Scientist: The target is a DUF3783 domain-containing protein from Lachnospiraceae.

Target sequence: MEQSKILLYNLKSAKGSKIEKLCKRLSIEVKHVVEEEYLNSIGNLAGTLEKKEDNQLNGRTEEAFQDEMFIMVNFTDSLLDQFLKEYRKTHIDSVSLRAIMTPNNQVWNSYELYHELCRERDAMKAFE

Starting binder: NEDEEIIEAAFRDYMEDLGSAVQLAGENSEETISAFANALASLYAEERGEEEASEEVKEAFKRLLEEFVRRLQ

Computed backbone of the complex, before any changes:
Amino acid sequence: MEQSKILLYNLKSAKGSKIEKLCKRLSIEVKHVVEEEYLNSIGNLAGTLEKKEDNQLNGRTEEAFQDEMFIMVNFTDSLLDQFLKEYRKTHIDSVSLRAIMTPNNQVWNSYELYHELCRERDAMKAFE
Amino acid sequence: NEDEEIIEAAFRDYMEDLGSAVQLAGENSEETISAFANALASLYAEERGEEEASEEVKEAFKRLLEEFVRRLQ
Repeated sequence: MEQSKILLYNLKSAKGSKIEKLCKRLSIEVKHVVEEEYLNSIGNLAGTLEKKEDNQLNGRTEEAFQDEMFIMVNFTDSLLDQFLKEYRKTHIDSVSLRAIMTPNNQVWNSYELYHELCRERDAMKAFE
Repeated sequence: NEDEEIIEAAFRDYMEDLGSAVQLAGENSEETISAFANALASLYAEERGEEEASEEVKEAFKRLLEEFVRRLQ
């Protein structure tokens, strides 16, 4: 029912192009998020929340991160399954910062999500 | 049982290569954790030429994902 989307950060590279091709095959809408949008909520960027905090406040003192990141929006269980399989089958280099948008995180801005994903990435390295 | 080491290695490989918002699973519900674990199990089954993952495989991935989420806390 709702349109599946993926928000891409710092993926204007050949890797990003491969991800876009995969998304087009799966009918996933692609949005490249730019630094000027980092203070908007994830839900606003995804089109699931109204713009309430589209102003540019003191949060802009943080410099934009340059790490690759993507956020999966409105993925059904079936689409998630397909996306993971196609990503692996096409041998696209990994993107270490990956998230699914949820009711809890859709109110976060990109900086908040980025910092949490970094924590998760570091925890995965210690998971042994 | 004999596949536990293989499943664990696959889990680490999948989490490093394909990743997921594990924090999302830990914050949302057991339903979210189960959905992602089933997706990983389905990938595992397909790579082995099976039509679908057995319940044993699904449960193994669920245990691994739950342990990972627990360590995030």

Colleague: All structures and binding effects here are computed predictions, not experimental observations.

Scientist: The first mutant changes binder glutamate 27 to valine, at a loop position that just grazes target Asn104. How does it fare?

Colleague: It scores below the starting design and has no reliable predicted pose. So faint an original contact does little to explain why.

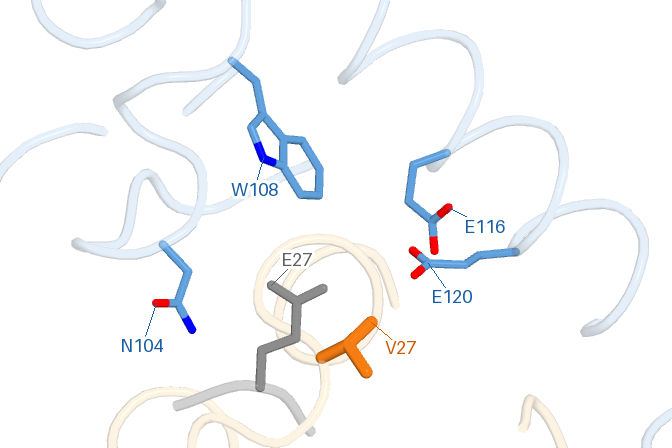
Glutamate 27 to valine near target Asn104, with the old side chain in gray, the new one in orange and target residues in blue. Here and below, any dashes link polar atoms that lie close in one sampled model; only those that persist from model to model count as bonds in the text.

Scientist: What about phenylalanine 11 to methionine? In the binder's first helix, that ring rests on target Met124 and Phe127.

Colleague: It scores about level, so the parent sequence stays. Met11 holds no steady target contact, while binder Glu27 picks up target Thr102. The ring seems dispensable here.

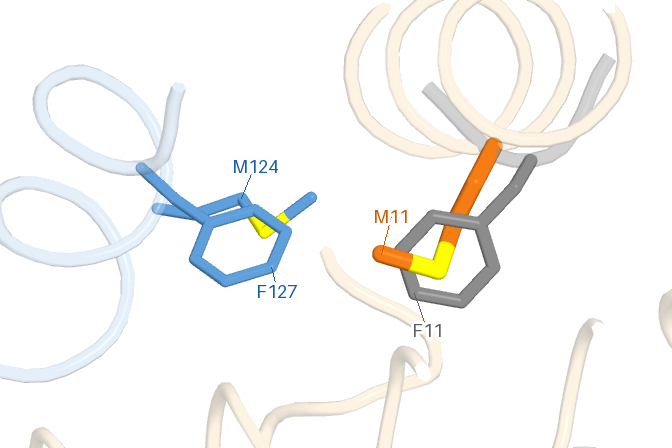
Phenylalanine 11 to methionine, with target Met124 and Phe127.

Scientist: Suppose we pair aspartate 13 to phenylalanine with glutamate 47 to glutamine. From the binder's first and second helices, both acids form salt bridges with target Arg88.

Colleague: That mutant is expected to be a weaker binder, and its placement is uncertain. Removing negative charge around the arginine is a plausible cause, though neither edit is isolated.

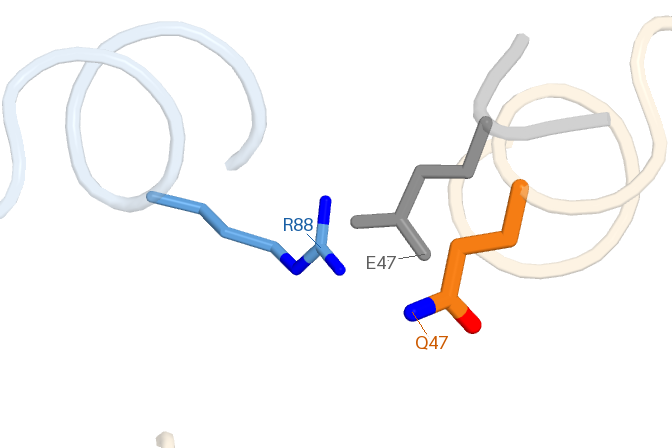
Glutamate 47 to glutamine, with target Arg88.

Scientist: Next come glutamate 27 to isoleucine and leucine 72 to histidine. Binder Glu27 brushes target Asn104, while Leu72, in the third helix, lies against target Glu120 and hydrogen-bonds through its backbone to target Arg119.

Colleague: The pair scores below the parent sequence, again without a trustworthy pose. Isoleucine may share valine's problem at 27, but the histidine could also contribute.

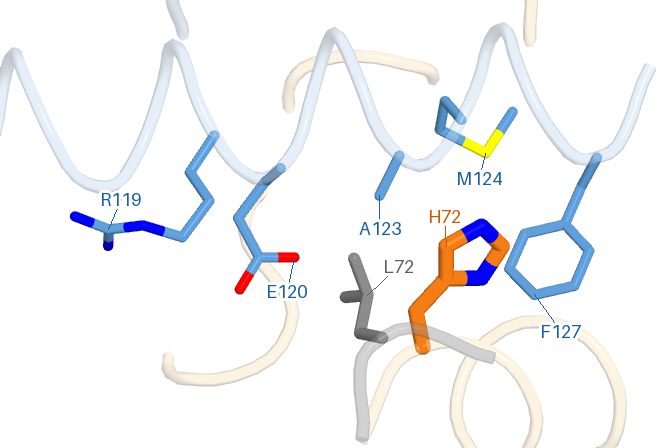
Leucine 72 to histidine, with target Arg119, Glu120 and Ala123.

Scientist: And alanine 21 to serine? This binder loop residue lightly touches target Arg98, Ala99 and Ile100.

Colleague: It is expected to be a stronger binder and becomes the parent sequence. Ser21 only skims target Arg98, and binder Asp17 loses its backbone hydrogen bond to that residue, so these contacts leave the gain unexplained.

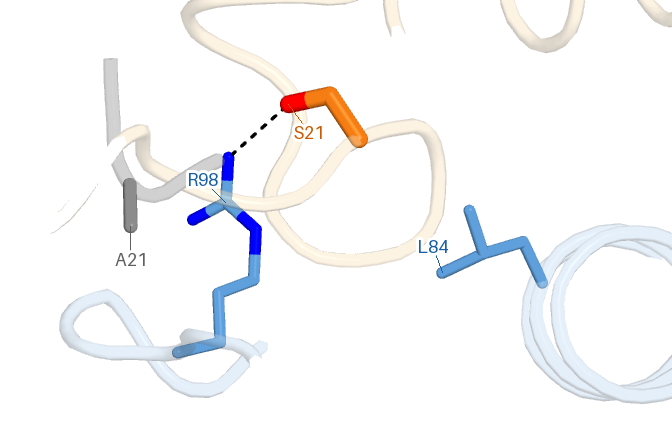
Alanine 21 to serine, with the old binder laid onto the new pose beside target Leu84 and Arg98.

Scientist: In the same loop, what does glutamine 23 to methionine do? The glutamine has only glancing contact with target Ala99, Ile100, Leu117 and Glu120.

Colleague: The score hardly moves, and the edit is not kept. Met23 packs against target Glu120 and bonds to it through the backbone, while binder Leu24 and Ala25 reach target Thr102 and Trp108. Extra contacts need not bring an advantage.

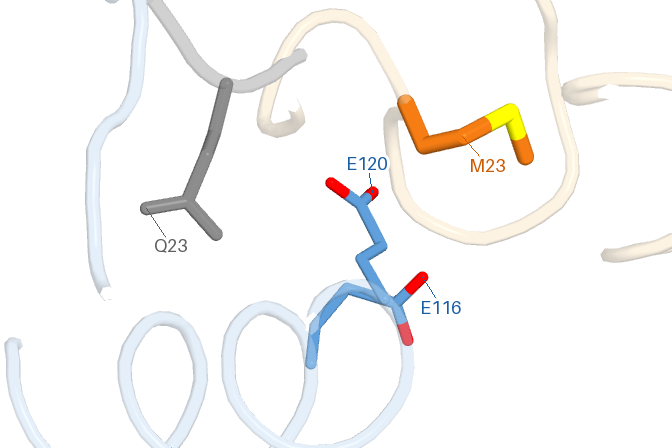
Glutamine 23 to methionine, with the old binder laid onto the new pose beside target Glu116 and Glu120.

Scientist: Take arginine 71 to threonine, in the binder's third helix, where the arginine leans on target Phe127.

Colleague: This mutant scores far above the parent sequence and replaces it. Thr71 leans on the same ring, so the contacts don't account for the jump. Perhaps a short, uncharged side chain settles there more easily than a long, flexible cation.

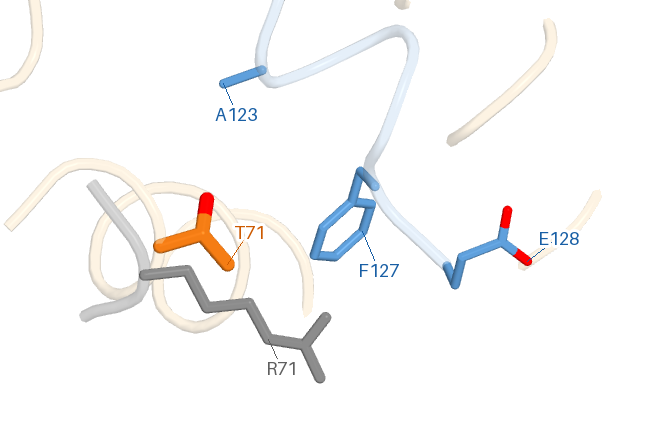
Arginine 71 to threonine, with target Ala123, Phe127 and Glu128.

Scientist: How about alanine 25 to arginine? In the binder loop, the alanine sits at the fringe of target Asn104, Glu116 and Glu120.

Colleague: A weaker binder is expected. Arg25 comes close to target Arg119, suggesting charge repulsion. Binder Arg12 also loses its hydrogen bond to target Glu128, and binder Leu18 its packing on target Arg88.

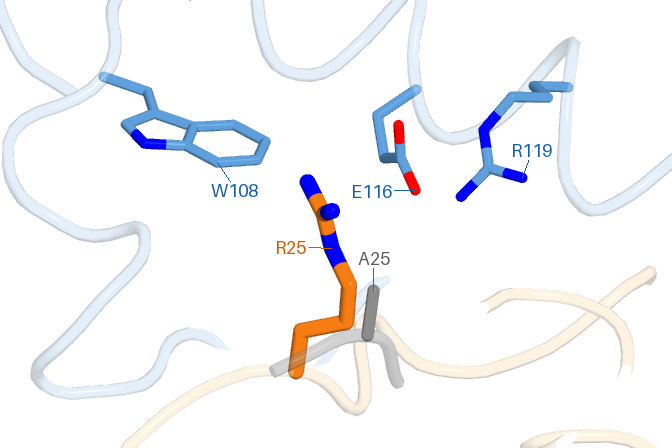
Alanine 25 to arginine, with target Trp108, Glu116 and Arg119.

Scientist: Now arginine 12 to phenylalanine, together with asparagine 28 to aspartate. Binder Arg12, in the first helix, packs against target Phe127 and Glu128 and hydrogen-bonds to their backbone. Asn28, in the loop, barely reaches target Asn104.

Colleague: Together they score above the parent sequence, and both carry forward. Phe12 covers target Met124, Phe127 and Glu128, while binder Phe11 shifts from Phe127 to Met124. Asp28 meets target Pro103 and hydrogen-bonds to the backbone of target Asn104. Either nonpolar packing or that polar link could be responsible.

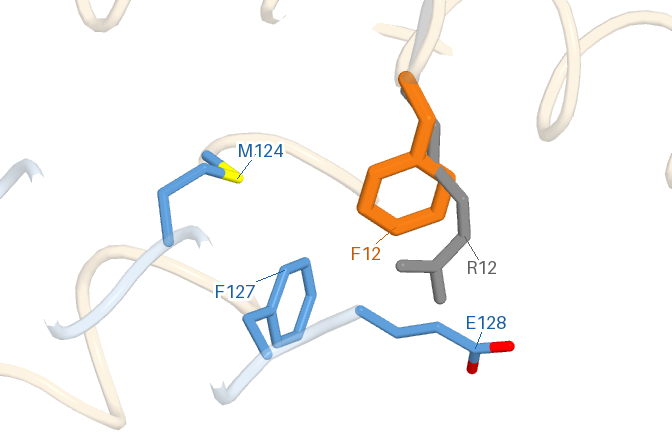
Arginine 12 to phenylalanine, with target Met124, Phe127 and Glu128.

Scientist: With binder Phe11 now on target Met124, what follows from phenylalanine 11 to histidine?

Colleague: It is expected to be a much weaker binder. His11 has no stable target contact, and binder Phe12, Asp13 and Leu18 lose contacts with target Met124, Arg88 and Tyr87, respectively. Since methionine was tolerated earlier, the likely problem is polarity unsettling this helix.

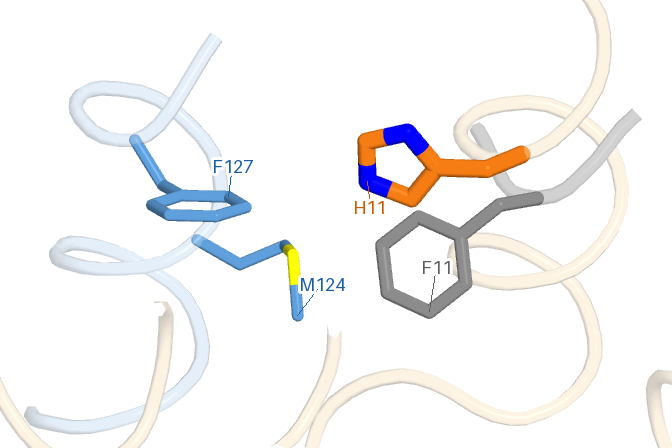
Phenylalanine 11 to histidine, with target Met124 and Phe127.

Scientist: Consider aspartate 17 to tyrosine with alanine 25 to arginine. Binder Asp17, in the first helix, forms a salt bridge with target Arg88, and the backbone of Ala25 now bonds to target Glu120.

Colleague: The combination scores below the parent sequence. Tyr17 packs against target Tyr87, Arg88 and Ser94 and hydrogen-bonds to Ile92 and Ser94, but the salt bridge is gone. Arg25 bonds through its backbone to target Asn104. That arginine was unfavorable alone, so the tyrosine's share is unclear.

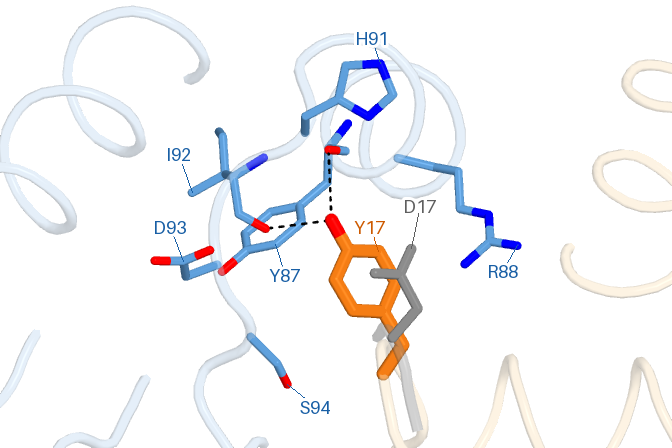
Aspartate 17 to tyrosine, with target Tyr87, Arg88, Ile92 and Ser94.

Scientist: What of glutamine 23 to lysine? Binder Gln23 now hydrogen-bonds to target Asn105 and nestles against Trp108, Leu113 and Leu117.

Colleague: Expect a weaker binder, despite new backbone bonds nearby. Lys23 trades those partners for target Glu116 and Glu120 and approaches target Arg119. As at position 25, like charges may be repelling.

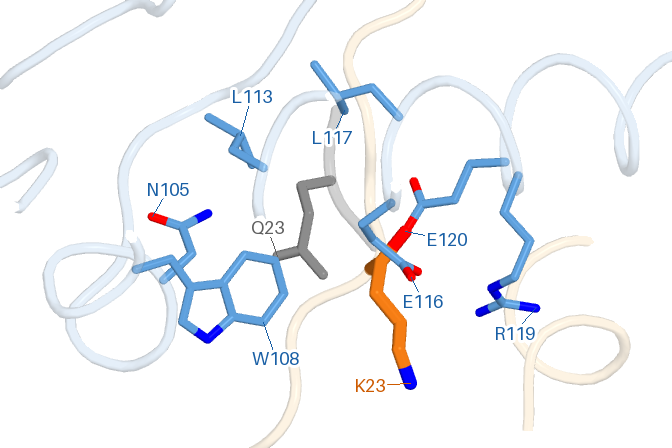
Glutamine 23 to lysine, with target Asn105, Trp108, Glu116, Arg119 and Glu120.

Scientist: And aspartate 17 to leucine alone, at the binder's salt bridge to target Arg88?

Colleague: That scores below the parent sequence. Leu17 packs against target Arg88 and Ser94 but cannot pair with the charge. Taken with the tyrosine, this suggests packing is a poor substitute for the acid.

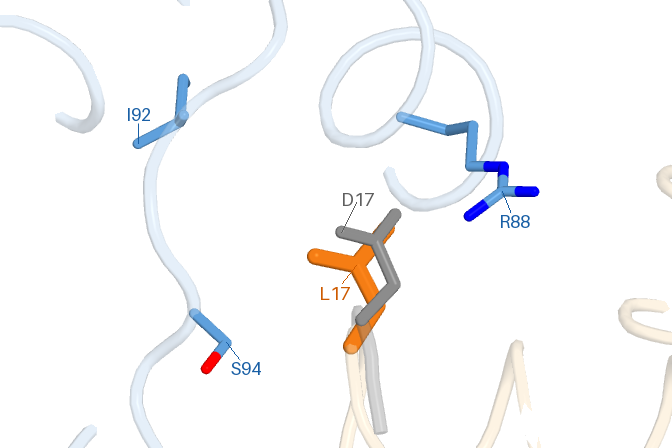
Aspartate 17 to leucine, with target Arg88, Ile92 and Ser94.

Scientist: Try glutamine 23 to serine, where the binder touches target Asn105, Trp108, Leu113 and Leu117.

Colleague: Predicted binding is essentially unchanged, and glutamine stays. Ser23 touches only target Asn105, but binder Ser20 reaches target Ile100, and Ser21 bonds to target Arg98 and Glu120. The loop appears to compensate.

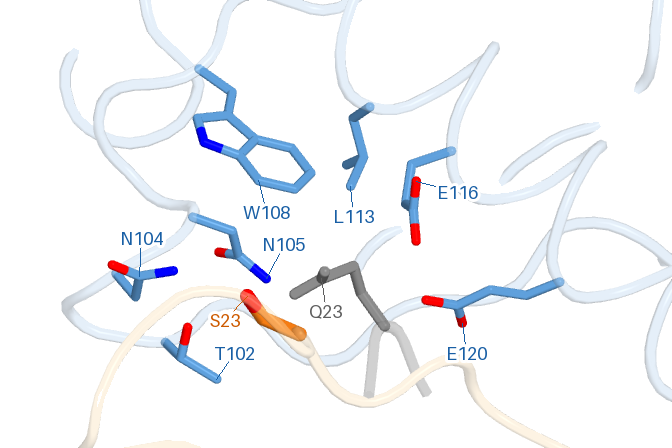
Glutamine 23 to serine, with target Asn105, Trp108, Leu113 and Glu120.

Scientist: Then valine 22 to tryptophan with glutamate 27 to proline, both in the binder loop. Val22 pairs backbones with target Arg98 and rests on Ile100, while Glu27 grazes target Asn104.

Colleague: This mutant is expected to be a stronger binder and takes over as the parent sequence. Trp22 keeps the backbone pairing and spreads across target Met72, Leu80, Leu84, Arg98 and Ile100. Pro27 packs against target Asn104, and new backbone bonds reach target Ser94, Ser96 and Glu120. The large ring plausibly fills a nonpolar hollow and proline may stiffen the loop, but their effects cannot be separated.

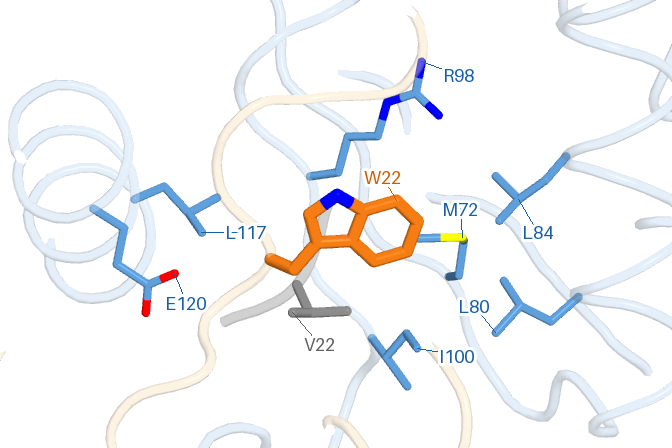
Valine 22 to tryptophan, with target Met72, Leu80, Leu84, Arg98 and Ile100.

Scientist: What happens with glutamine 23 to leucine plus leucine 72 to asparagine? Binder Gln23 contacts target Asn105, Trp108, Leu113, Leu117 and Glu120, and binder Leu72 holds target Arg119 and Glu120.

Colleague: It scores far below the parent sequence. Leu23 scarcely touches target Glu120, and Asn72 keeps the backbone bond to target Arg119 but packs on Ala123 instead. The binder's first helix also loses its bonds to target Ser94. Disturbing both contacts with Glu120 may loosen the fit, though either edit could dominate.

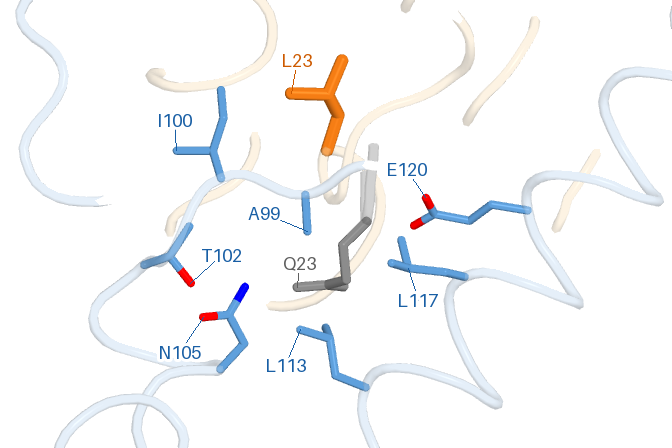
Glutamine 23 to leucine, with target Asn105, Leu113, Leu117 and Glu120.

Scientist: How does serine 20 to proline fare alongside glutamine 23 to serine? In the binder loop, Ser20 pairs backbones with target Ser96 and touches Arg121 and Met124. Gln23 has the contacts just described.

Colleague: The result is expected to be a weaker binder. Ser23 keeps bonds to target Asn105 and Glu120 and packs on Ala99. Pro20 retains the packing, but neither it nor binder Ser21 pairs with target Ser96. Proline, lacking a backbone NH, is the likelier cause, since Ser23 was neutral on the previous parent sequence.

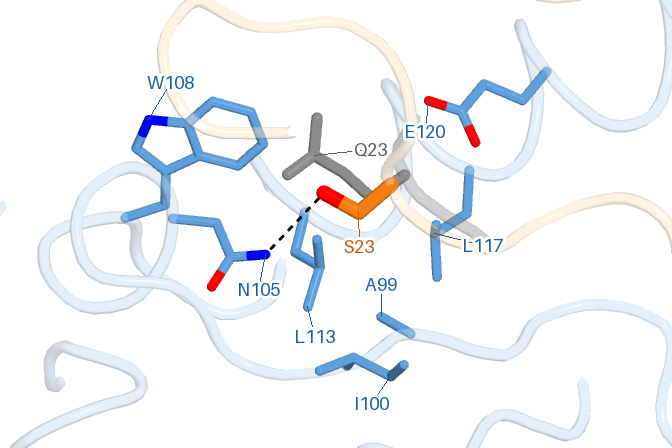
Glutamine 23 to serine, with target Ala99, Asn105, Trp108 and Glu120.

Scientist: In the binder's second helix, take serine 42 to histidine and glutamate 46 to leucine. Ser42 hydrogen-bonds to target Lys85, and Glu46 forms salt bridges with target Lys85 and Lys89.

Colleague: It scores on a par with the parent sequence, which stays. His42 rests on target Asp81 and Leu46 on target Lys85. The lost polar links may be worth little, perhaps because water competes for them, or the packing may offset them.

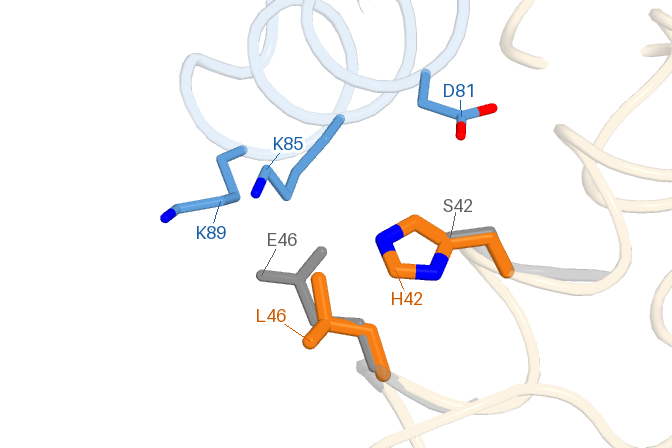
Serine 42 to histidine and glutamate 46 to leucine, with target Asp81, Lys85 and Lys89.

Scientist: And serine 21 to glutamine? Binder Ser21 now pairs backbones with target Ser96 and Arg98, hydrogen-bonds to the backbone of Ser96 and Leu117, and fits against Leu117, Glu120 and Arg121.

Colleague: A much weaker binder is expected. Gln21 keeps the packing, adding target Leu97, but of those bonds only the Arg98 pairing survives. Binder Asp17, Ser20 and Trp22 lose backbone bonds too. The site probably suits a small hydroxyl, which alanine lacks and glutamine is too long to mimic.

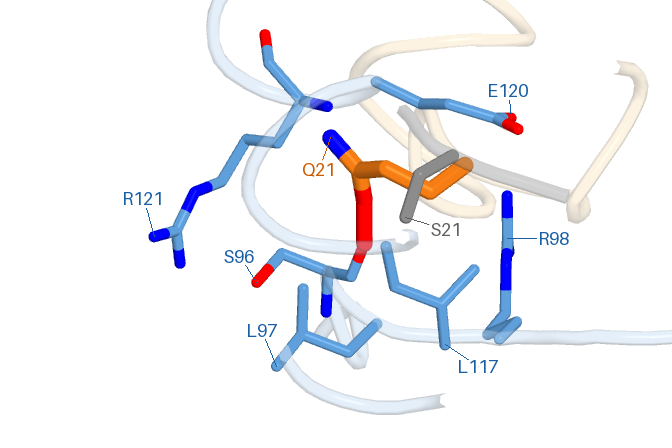
Serine 21 to glutamine, with target Ser96, Leu97, Arg98, Leu117, Glu120 and Arg121.

Scientist: Which design comes out best overall?

Colleague: The one carrying Phe12, Ser21, Trp22, Pro27, Asp28 and Thr71. It scores far above the start, with a confidently predicted interface.

Final binder: NEDEEIIEAAFFDYMEDLGSSWQLAGPDSEETISAFANALASLYAEERGEEEASEEVKEAFKRLLEEFVRTLQ

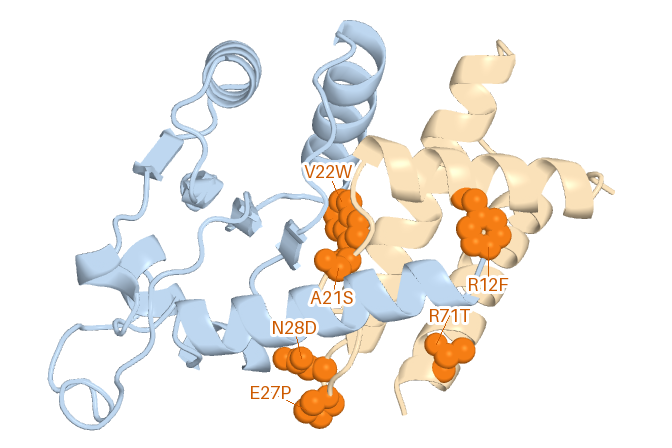
The whole final complex, with the target in pale blue, the binder in pale orange and side chains that differ from the start as orange spheres.

Scientist: So what does this target want from a binder?

Colleague: The predictions favor a loop whose positions 20 to 22 pair backbones with target Ser96 and Arg98, with a small serine at 21. They favor acids facing target Arg88, most clearly binder Asp17, and probably Asp13 or Glu47. Near target Met124 and Phe127, they favor a nonpolar residue at binder position 11 and threonine over arginine at 71.

Binder Trp22, against target Met72, Leu80, Leu84 and Ile100, is supported only together with Pro27, and Phe12 only together with Asp28. Position 23 tolerates some uncharged replacements, and 42 and 46 accept a joint change.

In the binder, the predictions argue against positive charge at 23 or 25 near target Arg119, histidine at 11, a long side chain at 21 and valine at 27. Less certainly, they disfavor proline at 20 and polar replacements for Leu72.